# A nanobody against a DUF2116 zinc-ribbon protein

The target was a DUF2116 family Zn-ribbon domain-containing protein from Sphingobacterium, possibly just one domain of it. The site lay toward its C-terminus, across several strands, their neighboring loops and the chain's tail.

Target sequence: MKIAERVCIECNSTLKGRSDKRFCDDGCRNNYNNRLNSNQTSYVRTVNAVLRKNRKILMESLTEGHKVKVDKTILIEAGFQFDFFTHQYKTTAGKVYIFVYEYGYLPLKDDQFLLVKKFE

Starting nanobody: QVQLQESGGGLVQAGGSLRLSCAASGHTRGIAAVGWFRQAPGKEREFVGAIGWRGGSTSYADSVKDRFTISRDNAKNTVYLEMNNLKPEDTAVYYCAAAPFETGLGPDADDDAYWGQGTQVTVSS

All structures and binding outcomes here came from a structure prediction model, and none was measured experimentally. Numbering runs sequentially along each chain rather than following an antibody scheme.

At the start, the nanobody's CDR1 and CDR2 rested against target Phe119, with CDR2 also reaching target His66 and Glu120. CDR3 met target Lys67 and the stretch from Tyr89 to Lys95. Each candidate was made from the best design so far, called the parent, and compared with it.

## CDR3 and the target's strands

The L105D replacement in CDR3 gave a poorer predicted binder. Leu105 had only brushed target Lys67 and Phe119, yet with aspartate the model could not place the nanobody reliably. A carboxylate is costly to shield from water, which may have outweighed any attraction to the lysine.

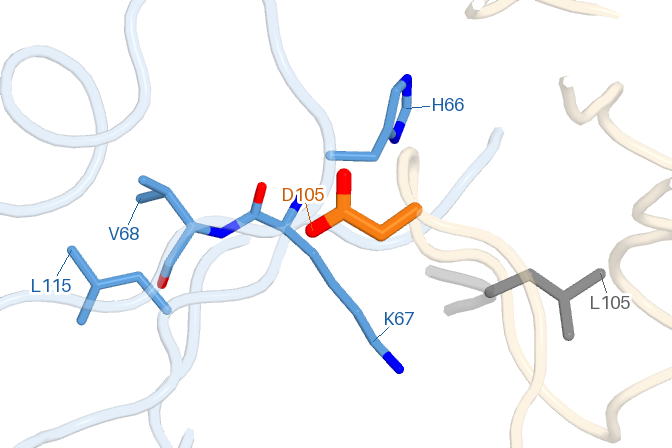
L105D laid onto the parent's pose near target Lys67 and Val68, with the old side chain gray, the new one orange and target residues blue. The close-ups each come from a single predicted structure, whose polar contacts are dashed; some don't hold up in repeat predictions, and the text doesn't count them.

E102Y, also in CDR3, left predicted binding about the same. Glu102 had grazed target Phe99 and Lys118, whereas the tyrosine lay against target Tyr89. The new aromatic contact brought no clear benefit, and the parent was kept.

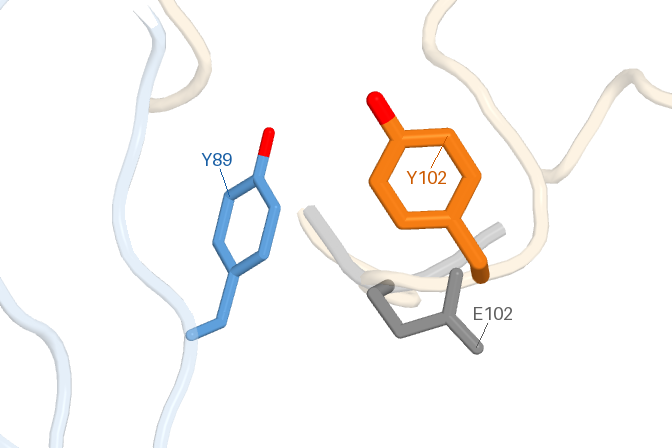
E102Y beside target Tyr89, with the old binder laid onto the new pose.

Next door, T103S was strongly favored by the calculation. Serine leaned on target Tyr89 as threonine had, but contacts appeared elsewhere: Ser57 hydrogen-bonded to the backbone of target Glu120, Ser59 met target Phe119, and Asp110 hydrogen-bonded to target Tyr89. Losing threonine's methyl group may have let the loops settle more closely. This candidate became the parent.

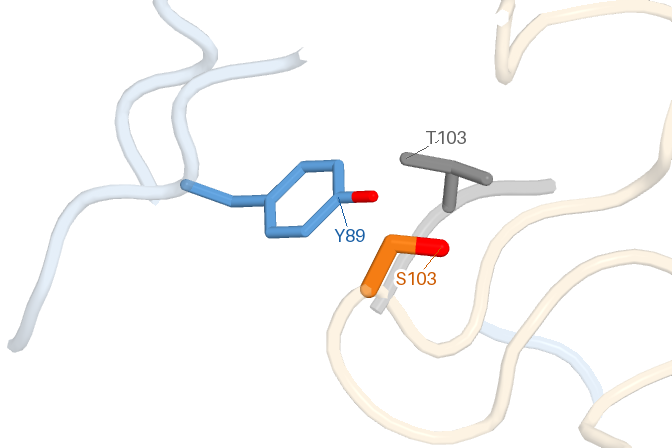
T103S beside target Tyr89.

## The target's tail and the loop around Tyr97

G52S in CDR2 made a much poorer predicted binder. Serine pressed against target Phe119, where glycine had only skimmed that residue and Glu120. Leu105 gained contact with target Tyr89, but Asp110 lost its packing there, and Gly56 lost its backbone hydrogen bond to target Glu120. In this parent, the added side chain seemed to disturb the hold on the tail.

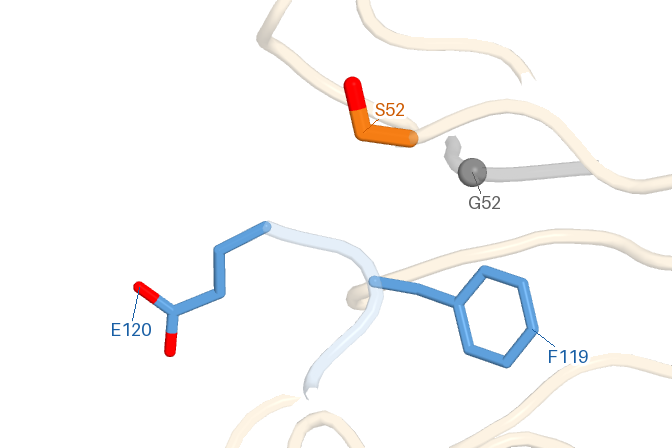
G52S with target Phe119 and Glu120.

With A109P in CDR3, the prediction hardly moved. Alanine's backbone had hydrogen-bonded to target Tyr97, while proline, which lacks an amide hydrogen, made no lasting contact. Asp108 left target Lys67 and Asp110 lost its bond to target Tyr89. In exchange, Asp111 bonded to target Tyr97, the Asp110 backbone to target Lys95, and Leu105 touched target Lys118. Gains and losses apparently balanced, and the parent stayed.

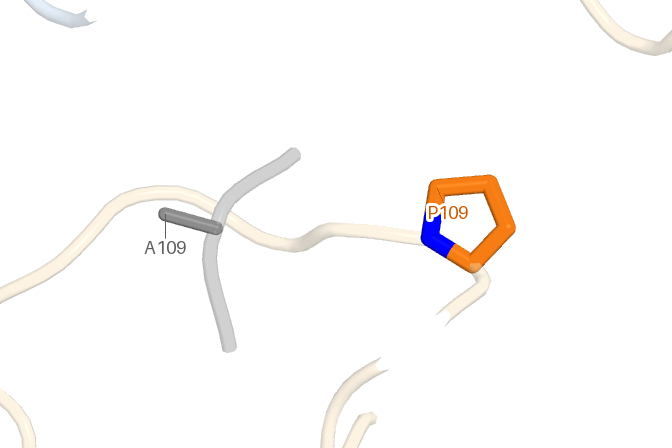
A109P with the old binder laid onto the new pose and no target residue near enough to draw.

G104H was heavily disfavored by the calculation. Gly104 of CDR3 had formed a backbone-to-backbone hydrogen bond with target Phe119, and with histidine no dependable complex emerged. Such close pairing may require glycine's small size or conformational freedom.

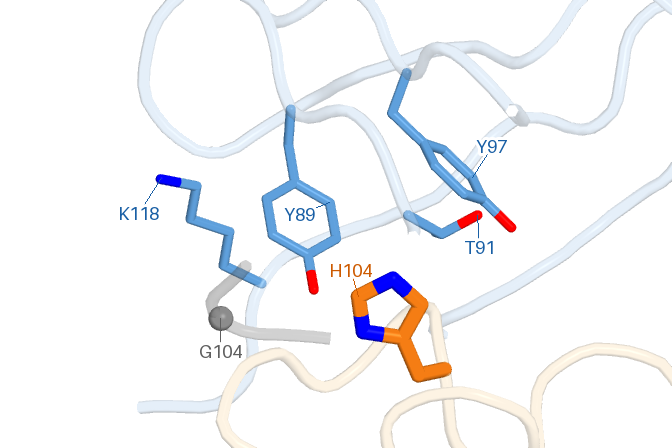
G104H laid onto the parent's pose among target Tyr89, Thr91, Tyr97 and Lys118.

## The polar edges of the site

D112L, late in CDR3, produced a far poorer predicted binder. Asp112 had hydrogen-bonded to target Tyr89 and to both the side chain and backbone of target Thr92, while resting against target Thr91 and Thr92. Leucine is similar in size but its side chain cannot hydrogen-bond, which probably explains why the binding mode became uncertain.

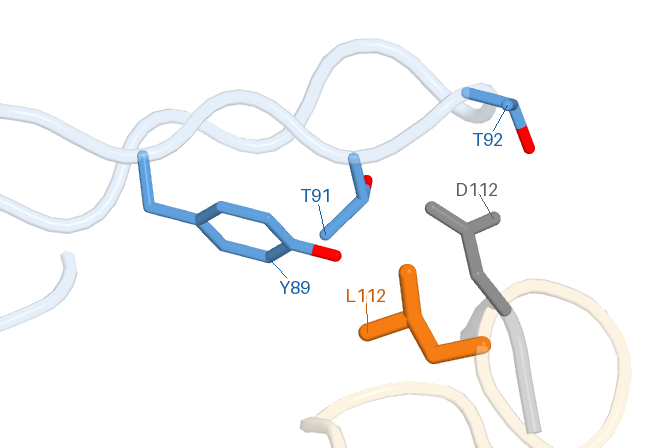
D112L laid onto the parent's pose near target Tyr89, Thr91 and Thr92.

The pair S57D in CDR2 and A109P in CDR3 was favored by the calculation. Asp57 kept serine's bond to the backbone of target Glu120, added one to target His66, and nestled against target Phe119 and Glu120. Pro109 again gave up alanine's bond to target Tyr97, which Asp111 engaged instead, while the earlier Asp108 and Asp110 bonds to target Lys67 and Tyr89 were lost. Since A109P alone had been neutral on this parent, the aspartate was the likelier source of the gain. Both replacements were carried forward.

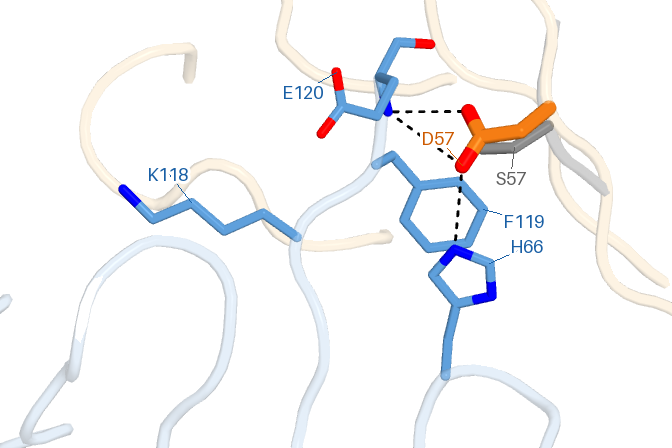
S57D with target His66, Lys118, Phe119 and Glu120.

The calculation disfavored E102A. Alanine touched target Tyr89, as Glu102 now did in the parent, but the rest of CDR3 shifted. Asp108 moved its salt bridge from target Lys67 to Lys95, and Asp111 left target Tyr97 for Thr91. Asp57 also gained packing against target His66. Since tyrosine had been tolerated earlier, size may have mattered more than charge at position 102.

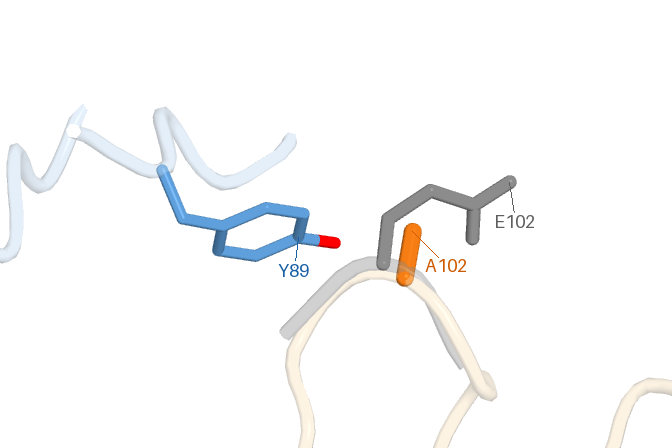
E102A beside target Tyr89.

## CDR2 and CDR3 on either side of Phe119

G52S, tried again on the current parent, gave a better predicted binder. Serine again turned glycine's glancing contact into packing against target Phe119. This time Asp57 gained a salt bridge to target Lys117, a backbone pairing with target Glu120 and packing against target His66. Gly55 lost its own pairing with target Glu120, and Ser59 left target His66. Asp57, absent from the earlier attempt, may have supplied an alternative grip on the tail, so that the same replacement had the opposite effect. This candidate became the parent.

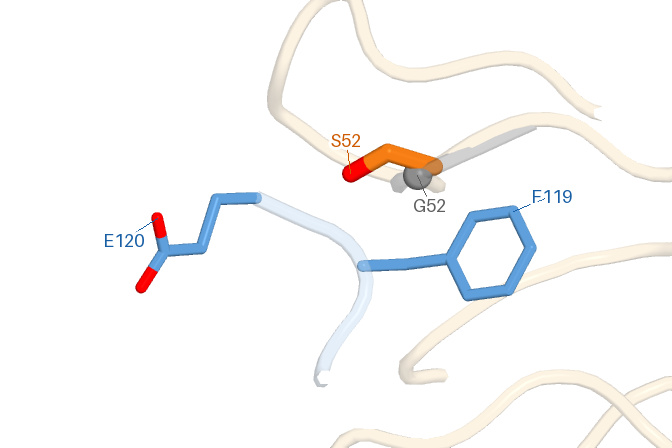
G52S with target Phe119 and Glu120.

Together, T58N and L105I were strongly disfavored by the calculation. Asn58, like threonine, scarcely reached target His66 and Phe119. Ile105 lay on the same hydrophobic patch that Leu105 now occupied, target Tyr97, Phe99 and Val116, and Ser52 gained a bond to the backbone of target Glu120. These contacts did not explain the drop, and neither replacement could be singled out.

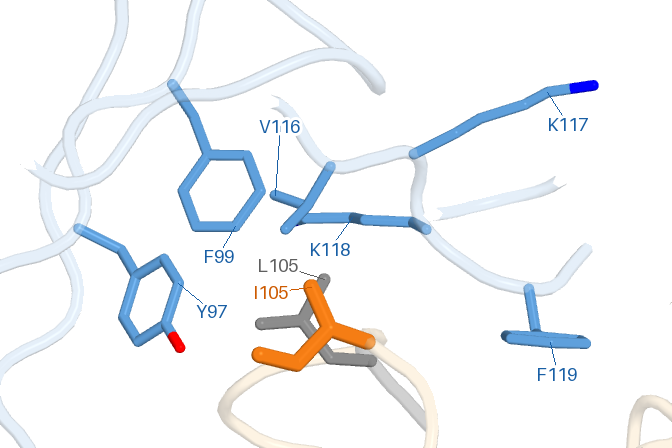
L105I with target Tyr97, Phe99, Val116 and the stretch from Lys117 to Phe119.

Combining D57W with L105W yielded a much poorer predicted binder, whose position on the target was unresolved. Trp57 removed the carboxylate suited to target His66 and Lys117, while Trp105 put a bulky ring where leucine had fitted against target Tyr97, Phe99 and Val116. Either could have been responsible.

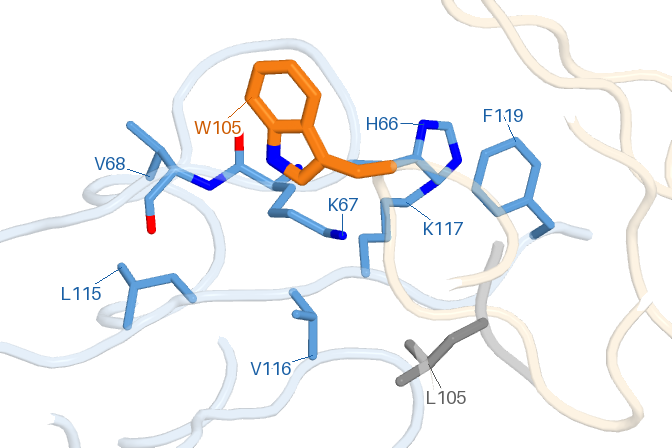
L105W laid onto the parent's pose near target His66, Lys67, Val116 and Phe119.

G104F was sharply disfavored by the calculation. Phenylalanine preserved glycine's backbone bond to target Phe119 and added contact with target Lys118, but Asp57 lost its salt bridge to target Lys117. As with histidine, a large side chain here may have upset the fit around the tail.

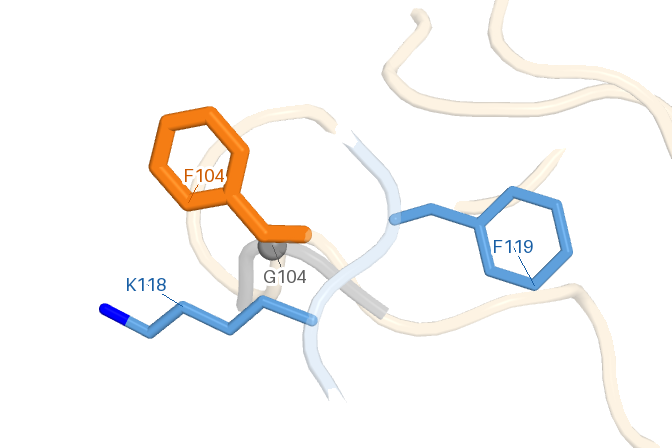
G104F with target Lys118 and Phe119.

## The Tyr89 face and the surroundings of the tail

P100V with S103N, both in CDR3, made a far poorer predicted binder, with no trustworthy docking arrangement. Pro100 had been at the fringe of target Tyr89 and Ser103 directly against it. Valine may have loosened the loop, or asparagine may have crowded a position where serine had outdone threonine, but the effects could not be separated.

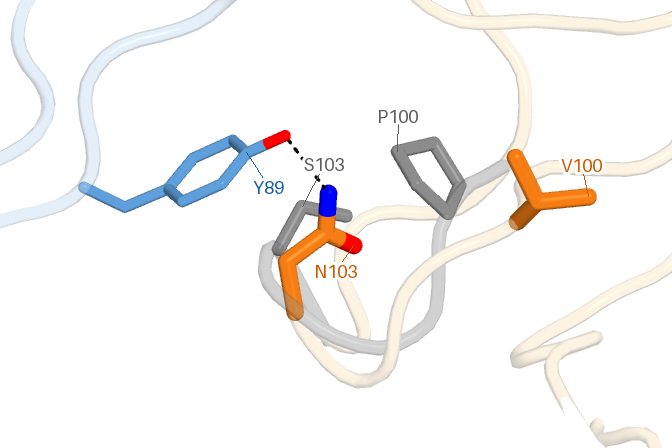
S103N and P100V near target Tyr89.

S59R in CDR2 was disfavored by the calculation. Arginine retained serine's contact with target Phe119 and reached the backbone of target Glu64 with a hydrogen bond. That bond may not have repaid the cost of immobilizing a long, flexible side chain.

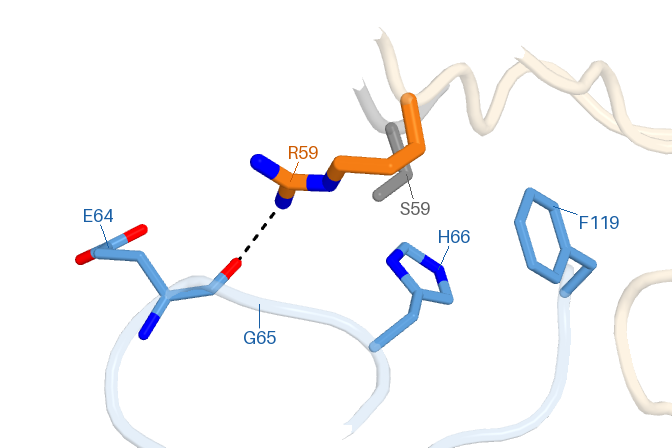
S59R with target Glu64, Gly65, His66 and Phe119.

G55Q led to a much poorer predicted binder. Gly55 had made only faint contact with target Glu120, yet with glutamine the model found no convincing placement. The glycine may have mattered mainly for the shape of the CDR2 turn.

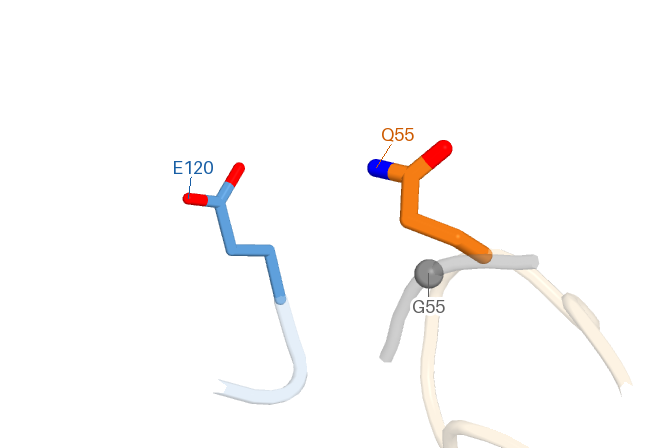
G55Q near target Glu120.

A33P in CDR1 together with G104N was strongly disfavored by the calculation. Ala33 had rested on target Phe119 and Gly104 had paired with its backbone, but the candidate's complex was too uncertain to read. The result fitted the other losses at position 104, although proline could also have distorted CDR1.

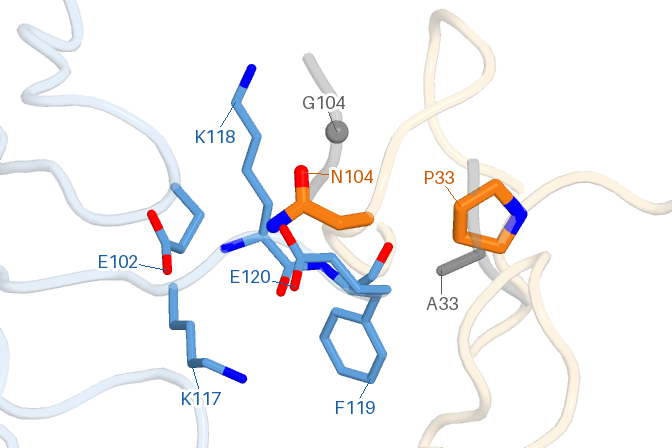
G104N and A33P laid onto the parent's pose near target Glu102 and the stretch from Lys117 to Glu120.

## What the target asked of a binder

The best design carried G52S, S57D, T103S and A109P. It was a far better predicted binder than the starting nanobody, and its interface was modelled with confidence.

Final sequence: QVQLQESGGGLVQAGGSLRLSCAASGHTRGIAAVGWFRQAPGKEREFVGAISWRGGDTSYADSVKDRFTISRDNAKNTVYLEMNNLKPEDTAVYYCAAAPFESGLGPDPDDDAYWGQGTQVTVSS

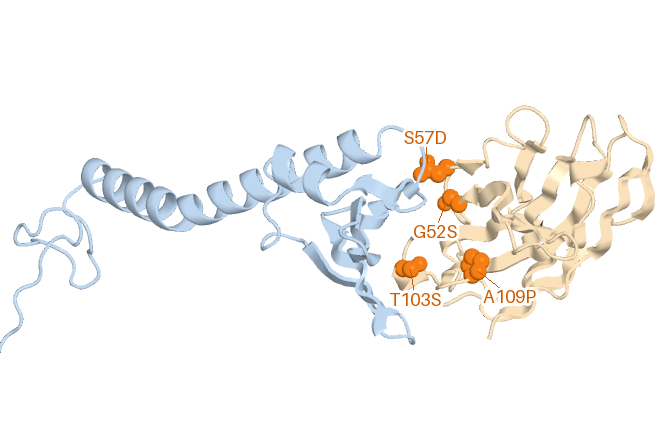
The final complex, with the target pale blue, the binder pale orange and side chains that differ from the start as orange spheres.

The predictions favored small side chains around target Phe119: Ala33, Ala50, Ser52 and Ser59, with Gly104 pairing with its backbone. Ser52 helped only in the parent that already held Asp57 and Pro109. Against target Tyr89, they preferred serine to threonine at 103, and glutamate to alanine at 102. Leu105 covered the hydrophobic patch of target Tyr97, Phe99 and Val116.

Aspartates carried the polar edges. Asp57 engaged target His66, Lys117 and Glu120, Asp108 met target Lys67, Asp111 met target Lys95 and Tyr97, and Asp112 bonded to target Tyr89 and Thr92.

The predictions argued against side chains at Gly55 or Gly104, aspartate at 105, arginine at 59 and leucine at 112. Overall, they favored a close fit to the target's tail and well-placed carboxylates over added bulk.